A glutamate stands out on the sheet of the chaperone NapD from Reinekea, an acidic side chain beside a stretch of valines, leucine and isoleucines. The binder that faces it is a helical miniprotein of 80 residues.

Target sequence, possibly one domain of the protein: MKNAVKVTPRQEEEHIVSVIVHVLPEHRLSVIQGMAQLTGVEIVADDAQGKSVLLISAPTAREVMVQIEIIQAMDGVLSAAMIAHHTESADSLNETIETPEGLTVQVAEQ

Starting binder: PPSEESYEEQLKRLRRERIRFQLLLEAVKHLPPEDDRILLEQIGTTMNRWVEEAAETFPDFKEEIEKFRDLPEEAERYLQ

Computed backbone of the complex, before any changes:
């Protein structure tokens, strides 16, 4: 049945996360190329040791997690960890949500 | 020439850019300078470039964009 798949009004949200990825050095270039093709993934920095810093954005938290899971599954990726998560809605975009509490995430810290 | 976006839309985009800066600054706390100097230099360079691009895109918001320059200096301190 496809009446349940009908487009419905969606929350207008944006999820933005920062991520640190560790890659075996021999796989660094192929992983960087793969990440560069992912929607909403921005590579901010990388080094020859295979550490990368990313920003990932998507309309939902699930889509952000899908991108992280794709990166984690790439050959040579040792880890991909979300550092901070920000959720933005259309109304909250006019507010100041810069407090440390607004950037505190539930993910495990180092 | 000024952006064709409304004032409210421009503020919304600038707020998004500031949030991106803050998320990077949080990531920088996990990059000790003695081990990650190259990453920290790249992050600082990228943030400075973003400030320059924002100033070109949103000329009416110059003062607010200049506050972003303070954020790049904070990132560069982690290079010491």
């Amino acid at each position: 049945m496809k009446n349940a798949v009908k487009v419905t009004p969606r929350q207008e949200e944006e999820h933005i996360v920062s991520v640190i990825v560790h890659v075996l050095p021999e796989h660094r270039l192929s992983v960087i190329q793969g990440m560069a093709q992912l929607t909403g993934v921005e590579i901010v920095a990388d080094d020859a040791q295979g550490k990368s810093v990313l920003l990932i954005s998507a309309p939902t938290a699930r889509e952000v997690m899908v991108q992280i899971e794709i990166i984690q599954a790439m050959d040579g990726v040792l880890s991909a960890a979300m550092i901070a998560h920000h959720t933005e809605s259309a109304d909250s975009l006019n507010e100041t949500i810069e407090t440390p509490e607004g950037l505190t995430v539930q993910v495990a810290e180092q | 020439p000024p952006s064709e976006e409304s004032y409210e839309e421009q503020l919304k985009r600038l707020r998004r850019e500031r949030i991106r800066f803050q998320l990077l600054l949080e990531a920088v706390k996990h990059l000790p300078p003695e081990d990650d100097r190259i990453l920290l230099e790249q992050i600082g360079t990228t943030m400075n470039r973003w400030v320059e691009e924002a100033a070109e895109t949103f000329p009416d918001f110059k003062e607010e964009i200049e506050k972003f320059r303070d954020l790049p200096e904070e990132a560069e301190r982690y290079l010491q």

That glutamate is target E42, which pairs with binder R20. The binder's first helix lies across the target's strands, with L23 against target I16, L55 and A84 through H86, while its second helix follows target V44 through D47. Every structure and outcome here reflects how a predictive model sees the interface, and none comes from an experiment. Each candidate is made from the parent, the best design so far, and all mutations are in the binder.

Q: R18 has no steady contact, L39 lies against target A45, D46, D47 and K51, and Q42 touches target A45 and hydrogen-bonds to the D46 backbone. What does R18N/L39M/Q42Y do?

A: Predicted affinity decreases sharply, and the parent stays. The model cannot place this binder with confidence, so there are no new contacts to interpret. Disturbing the second helix's fit is a plausible cause, but no single mutation can be blamed.

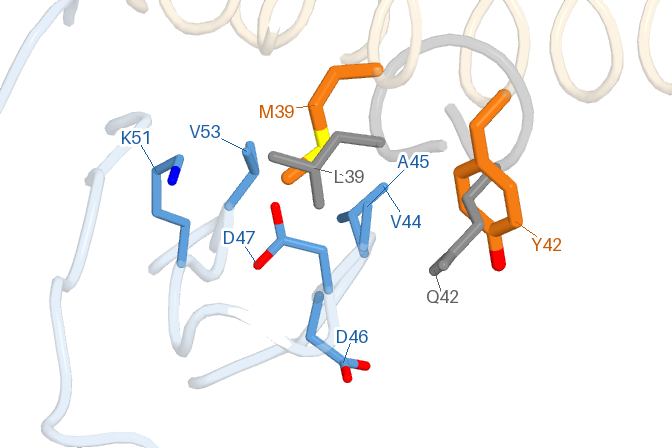
L39M and Q42Y near target V44 through D47, K51 and V53, with old side chains gray, new ones orange and target residues blue. These views use one predicted model apiece and draw its polar contacts as dashes; the text goes by what most predictions agree on, which may be fewer bonds.

Q: Besides pairing with target E42, R20 touches target I16 and L55. W50 also rests on L55, and L39 sits by target D47 and K51. How does R20K/L39E/W50S fare?

A: It is heavily disfavored by the calculation. K20 keeps the salt bridge and the L55 contact, but neither E39 nor S50 holds on to the target. Replacing two hydrophobic side chains with polar ones probably sacrifices buried surface.

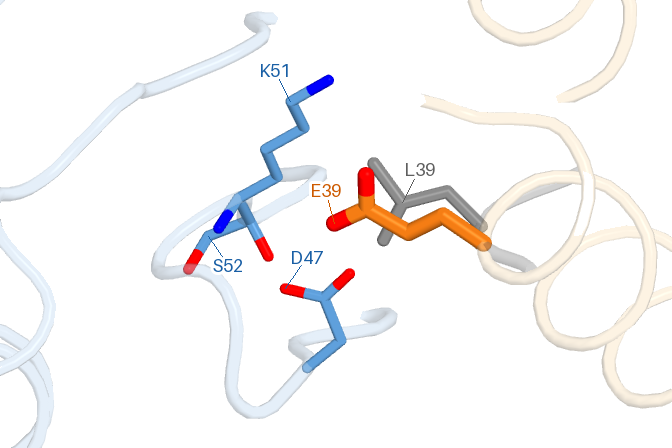
L39E near target D47, K51 and S52, with the old binder overlaid on the new pose.

Q: A27, in the first helix, only grazes target S18, I20, V53 and I83. What comes of A27V?

A: Computed binding is about the same, and the parent stays. Valine does reach target I20, V53 and I83, a natural hydrophobic match, but the added contact brings no clear gain here.

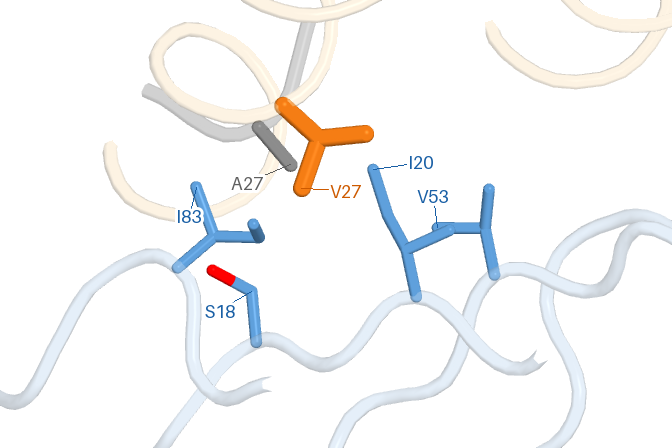
A27V among target S18, I20, V53 and I83.

Q: W50, in the second helix, rests on target L55. What happens with W50Y?

A: The candidate is expected to be a weaker binder. Tyrosine hydrogen-bonds to target E42 but gives up L55. An exposed hydrogen bond competes with water and may not repay the loss of tryptophan's broad nonpolar face.

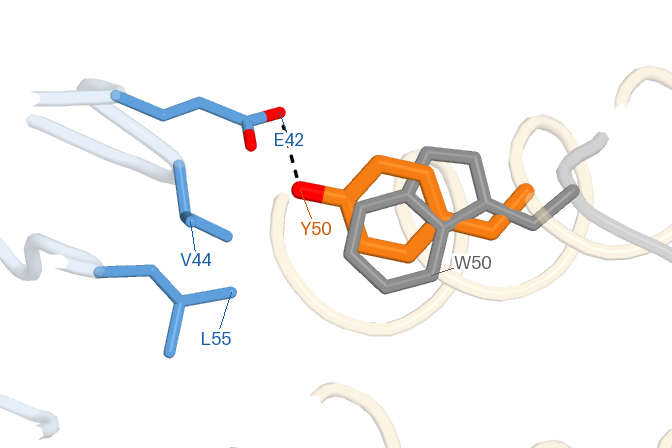
W50Y beside target E42, V44 and L55.

Q: K12, early in the first helix, has no lasting contact with the target. Does K12R matter?

A: Predicted affinity hardly moves. Arginine keeps the positive charge and reaches target L93, apparently too peripheral a contact to count.

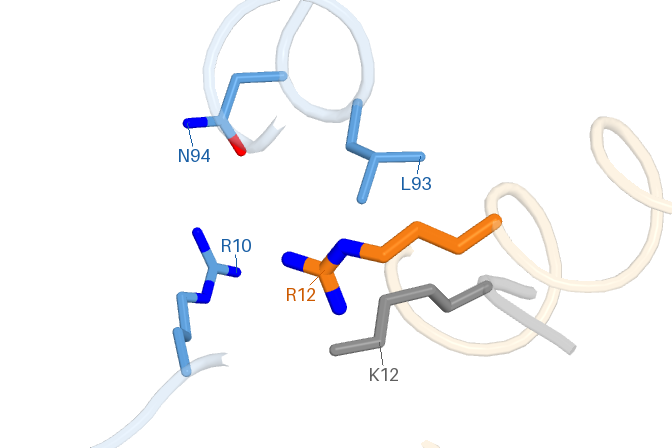
K12R near target R10, L93 and N94.

Q: L31, in the loop after the first helix, brushes target I20, K51 and V53. What is the effect of L31N?

A: Computed binding goes down steeply. Asparagine touches target I20 and hydrogen-bonds to H22, and there is a backbone hydrogen bond with K51. However, the pose shifts, and binder R16 loses its packing on target E14 and its bond to S57. Leucine may help seat the binder more than its light contacts suggest.

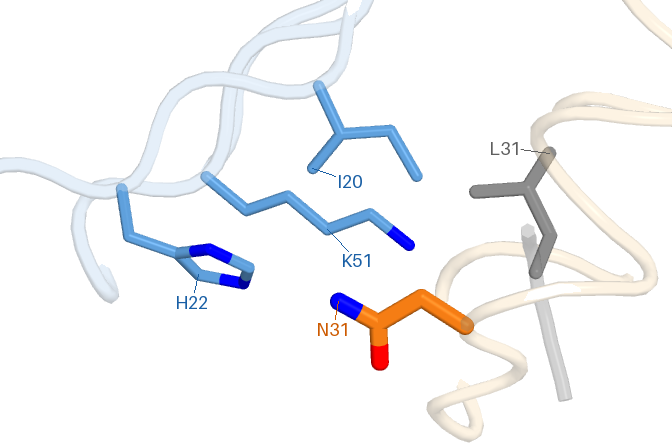
L31N near target I20, H22 and K51, with the old binder overlaid on the new pose.

Q: R15, in the first helix, leans on target T96. What follows from reversing its charge with R15E?

A: The calculation has no real preference. Glutamate just grazes target E88, and binder R16 loses its hydrogen bond to target S57. This parent seems not to rely on a positive charge at 15.

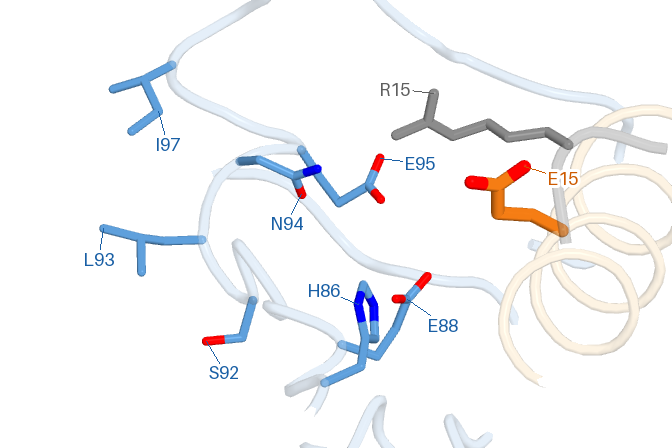
R15E near target H86, E88 and S92 through E95.

Q: K12 is free of steady contacts, L31 lightly meets target I20, K51 and V53, and T46 rests on target V44. How does K12R/L31E/T46A compare?

A: It is predicted to bind far more weakly. E31 forms a salt bridge with target K51 and a hydrogen bond with H22, while A46 loses V44 and R12 scarcely reaches target L93. K12R alone is neutral, which points toward the other two mutations. A polar residue at 31 again accompanies a large loss, though T46A may contribute.

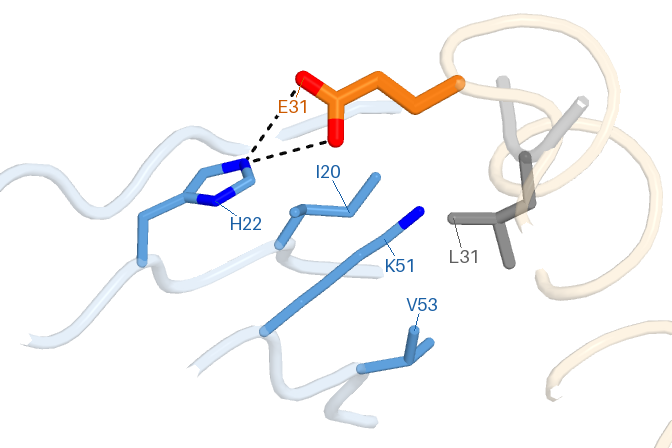
L31E near target I20, H22, K51 and V53.

Q: F21 sits in the first helix without any steady target contact. What does F21I bring?

A: Predicted affinity increases, and this candidate becomes the parent. Isoleucine makes no steady contact either, so the interface does not explain the gain. An effect on the binder's own packing is possible.

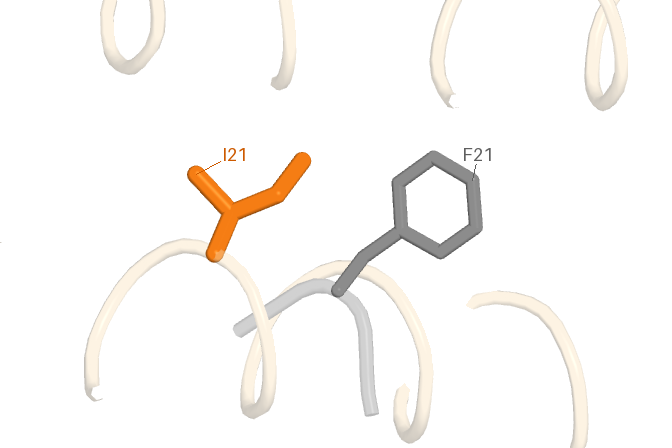
F21I, with no target residue close enough to be drawn.

Q: I19, in the first helix, lies against target H86. How does I19S do on the F21I parent?

A: Computed binding stays level. Serine still touches target H86 and hydrogen-bonds to both H86 and E88. Those bonds may roughly offset the nonpolar surface given up.

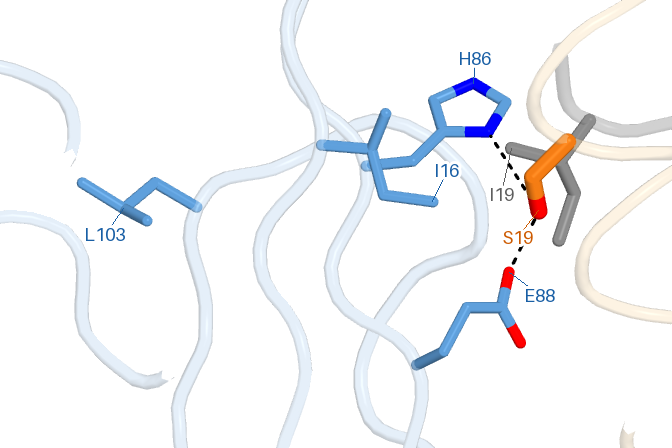
I19S near target I16, H86, E88 and L103.

Q: In the current parent, R15 has no steady partner on the target. What about R15H?

A: It is neither favored nor disfavored by the calculation. Histidine only skims target E88. As with glutamate, the position appears tolerant while it has little to hold.

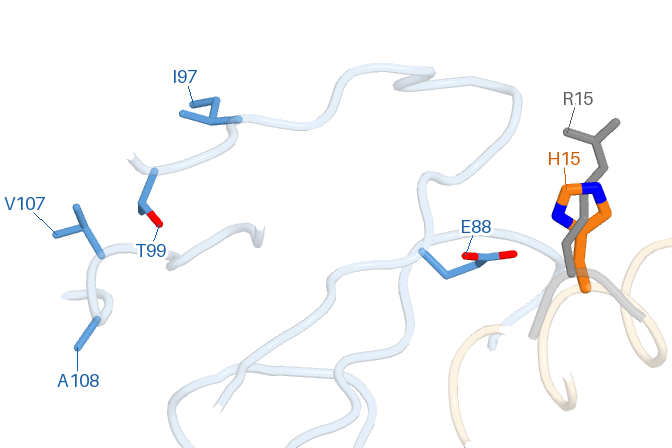
R15H near target E88, I97, T99 and V107.

Q: L23 nestles against target I16, A84, H85 and H86, with a backbone hydrogen bond to S18. What does L23M change?

A: Predicted affinity is essentially unchanged. Methionine retains target A84, H86 and the S18 bond but loses I16 and H85, while binder I19 picks up I16. A flexible hydrophobic residue of similar size seems an adequate substitute.

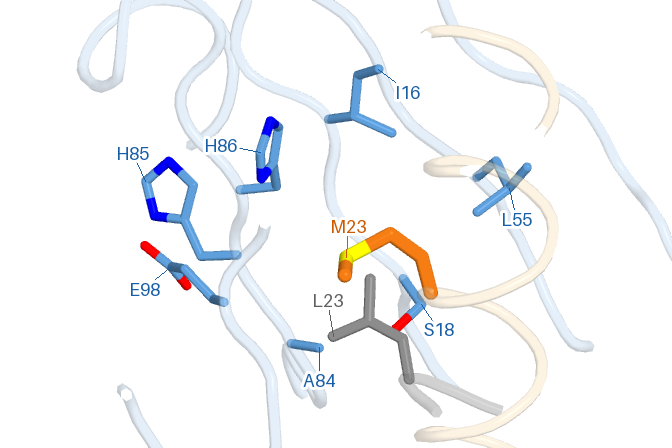
L23M among target I16, S18, L55 and A84 through H86.

Q: L39, in the second helix, contacts target A45, D46, D47 and K51. What does L39M do by itself?

A: The candidate is predicted to bind more weakly. Methionine keeps those neighbors and adds target V53, so the contacts alone do not explain the decline. Leucine's branched, less flexible shape may suit the spot better.

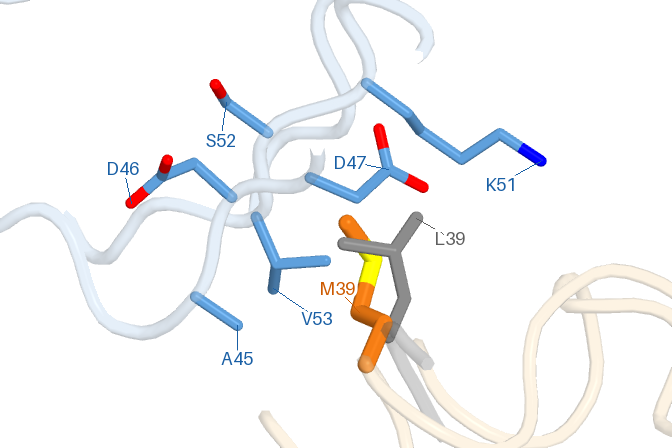
L39M beside target A45 through D47 and K51 through V53.

Q: R20 pairs with target E42 and touches I16 and L55, whereas Q22 and D35 have no steady partners. Where does R20K/Q22L/D35L lead?

A: Computed binding goes down. In a shifted pose, L22 meets target L103 through V105, and L35 meets target A45 through D47, K51 and V53. K20 keeps only L55. The missing E42 salt bridge may outweigh the new packing, although the mutations cannot be separated.

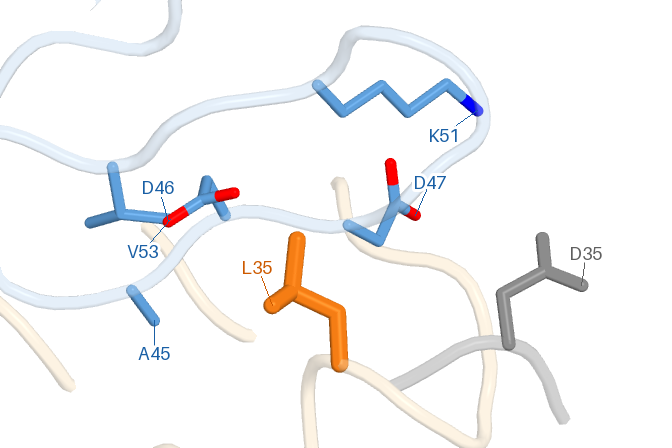
D35L near target A45 through D47, K51 and V53, with the old binder overlaid on the new pose.

Q: Q22, in the first helix, makes no lasting target contact. How does Q22S turn out?

A: The prediction is much the same as for the parent, which stays. Serine just brushes target I97, consistent with a position that contributes little in this pose.

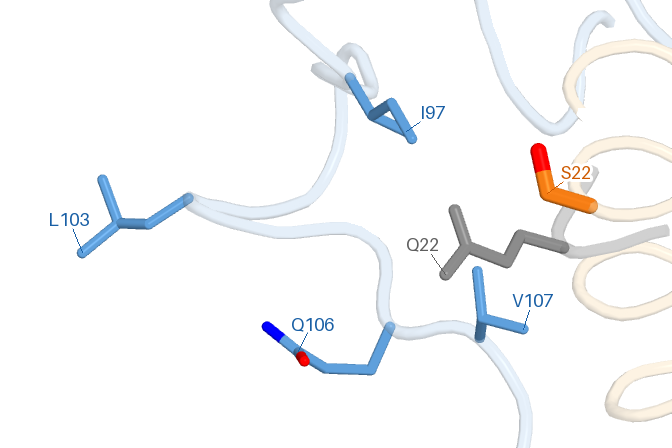
Q22S near target I97, L103, Q106 and V107.

Q: A27 grazes target S18, I20, V53 and I83, while E34 in the loop and D35 in the second helix hold nothing steadily. What is the result of A27V/E34G/D35L?

A: This candidate is expected to be a stronger binder and becomes the parent, carrying F21I along. V27 rests on target I20, V53 and I83, L35 touches target D47, and G34 has no steady contact. The pose shifts, letting binder R15 hydrogen-bond to the backbone of target G102, and binder R18 to that of L103 and V105.

Removing two acidic residues near the target's D46 and D47 may ease repulsion, and glycine may let the loop adjust. A27V alone is neutral on the starting design and D35L also appears in a losing candidate, so the credit belongs to the combination.

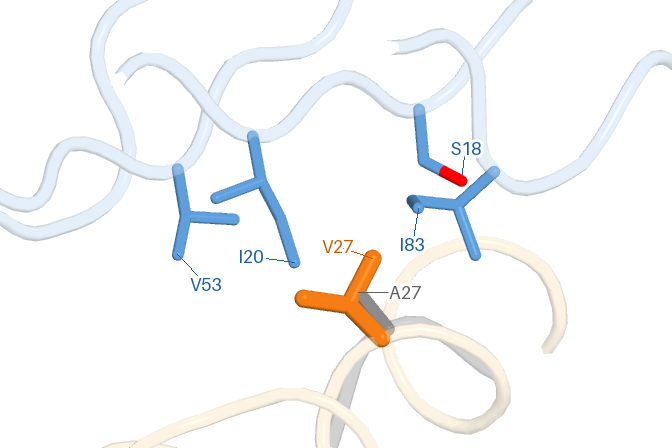
A27V alongside target S18, I20, V53 and I83.

Q: Now R20 contacts target E42 and L55, Q22 skims target Q106 and V107, and E26 rests on target A84. What does R20K/Q22L/E26A do?

A: It is disfavored by the calculation. K20 keeps the salt bridge, but L22 finds no steady partner and A26 scarcely reaches target I83 and A84. The pose shifts, and binder R15 and R18 lose their hydrogen bonds to the target backbone, which may account for the drop.

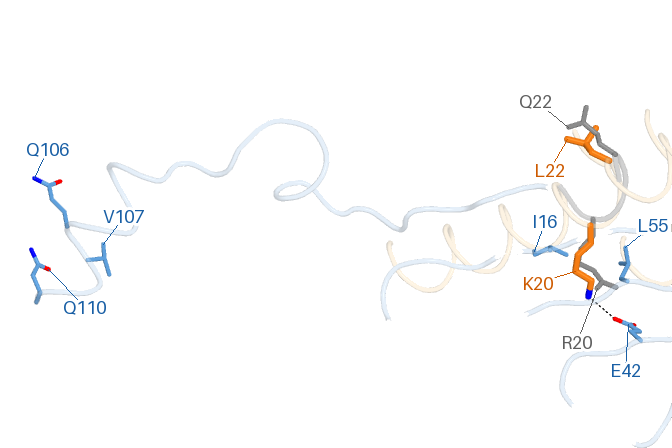
R20K and Q22L with target I16, E42, L55, Q106 and V107.

Q: In this parent, I19 touches target V107 as well as H86. What does I19S do here?

A: Predicted affinity decreases. Serine again hydrogen-bonds to target H86 and E88, but the V107 contact goes, as do the bonds from binder R15 to target G102 and from binder R18 to target V105. Isoleucine probably matters more once it supports this stretch of the target, which would explain why the same mutation is neutral on the earlier parent.

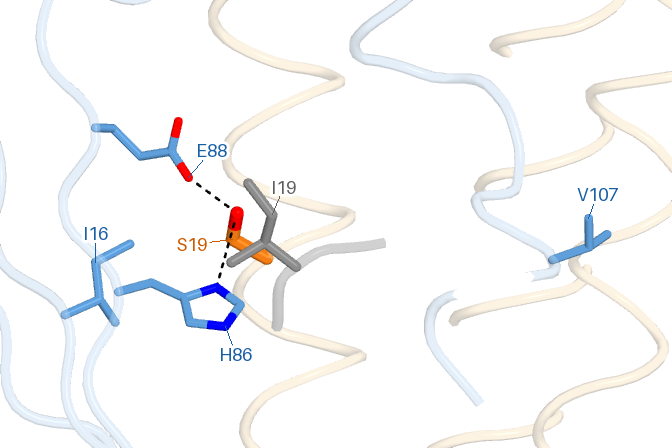
I19S near target I16, H86, E88 and V107.

Q: I19 lies against target H86 and V107, R20 meets target E42 and L55, and D36 has no steady contact. How does I19S/R20K/D36S fare?

A: Computed binding goes down, and the parent stays. S19 hydrogen-bonds to target H86, K20 keeps the salt bridge, and S36 stays free. The contacts with target V107 and the G102 and V105 backbone vanish again, so I19S could be enough to explain the loss.

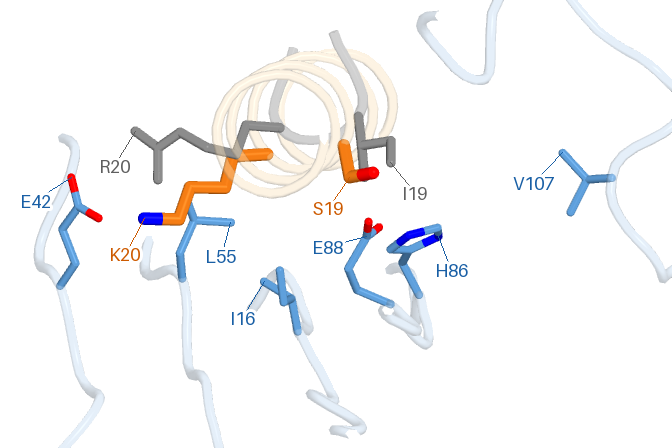
R20K and I19S with target I16, E42, L55, H86, E88 and V107.

The best design overall is F21I/A27V/E34G/D35L, which has a confidently modelled interface and is predicted to bind more tightly than the start.

Its sequence: PPSEESYEEQLKRLRRERIRIQLLLEVVKHLPPGLDRILLEQIGTTMNRWVEEAAETFPDFKEEIEKFRDLPEEAERYLQ

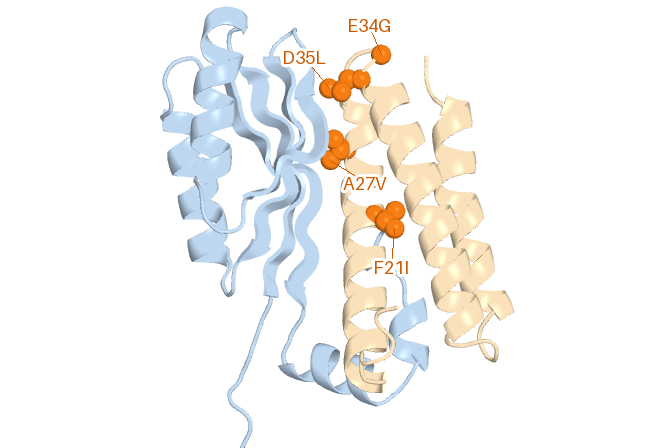
The final complex, with the target pale blue, the binder pale orange and side chains that differ from the start as orange spheres.

The predictions favor a hydrophobic center on the target's sheet. Binder position 23 takes leucine or methionine against target A84 and H86, L24 covers target V44 and L55, and V27 and L31 meet target I20 and V53. Leucine is preferred to methionine at 39, and tryptophan to tyrosine at 50, which in the best design lies on target L103. Isoleucine is favored at 21, for reasons the contacts leave open, as is the G34/L35 pair in company with V27.

Around that center, arginines supply the polar contacts: binder R16 with target E14, R20 with E42, R15 with E88 and the G102 backbone, and R18 with the backbone of L103 and V105. Isoleucine at 19 appears to support this arrangement by touching target V107. Every candidate with lysine at 20 is disfavored, though always alongside other mutations. Above all, the predictions argue against trading hydrophobic side chains for polar ones at 31, 39 and 50, or at 19 once it reaches V107, even when the replacement offers a new hydrogen bond or salt bridge.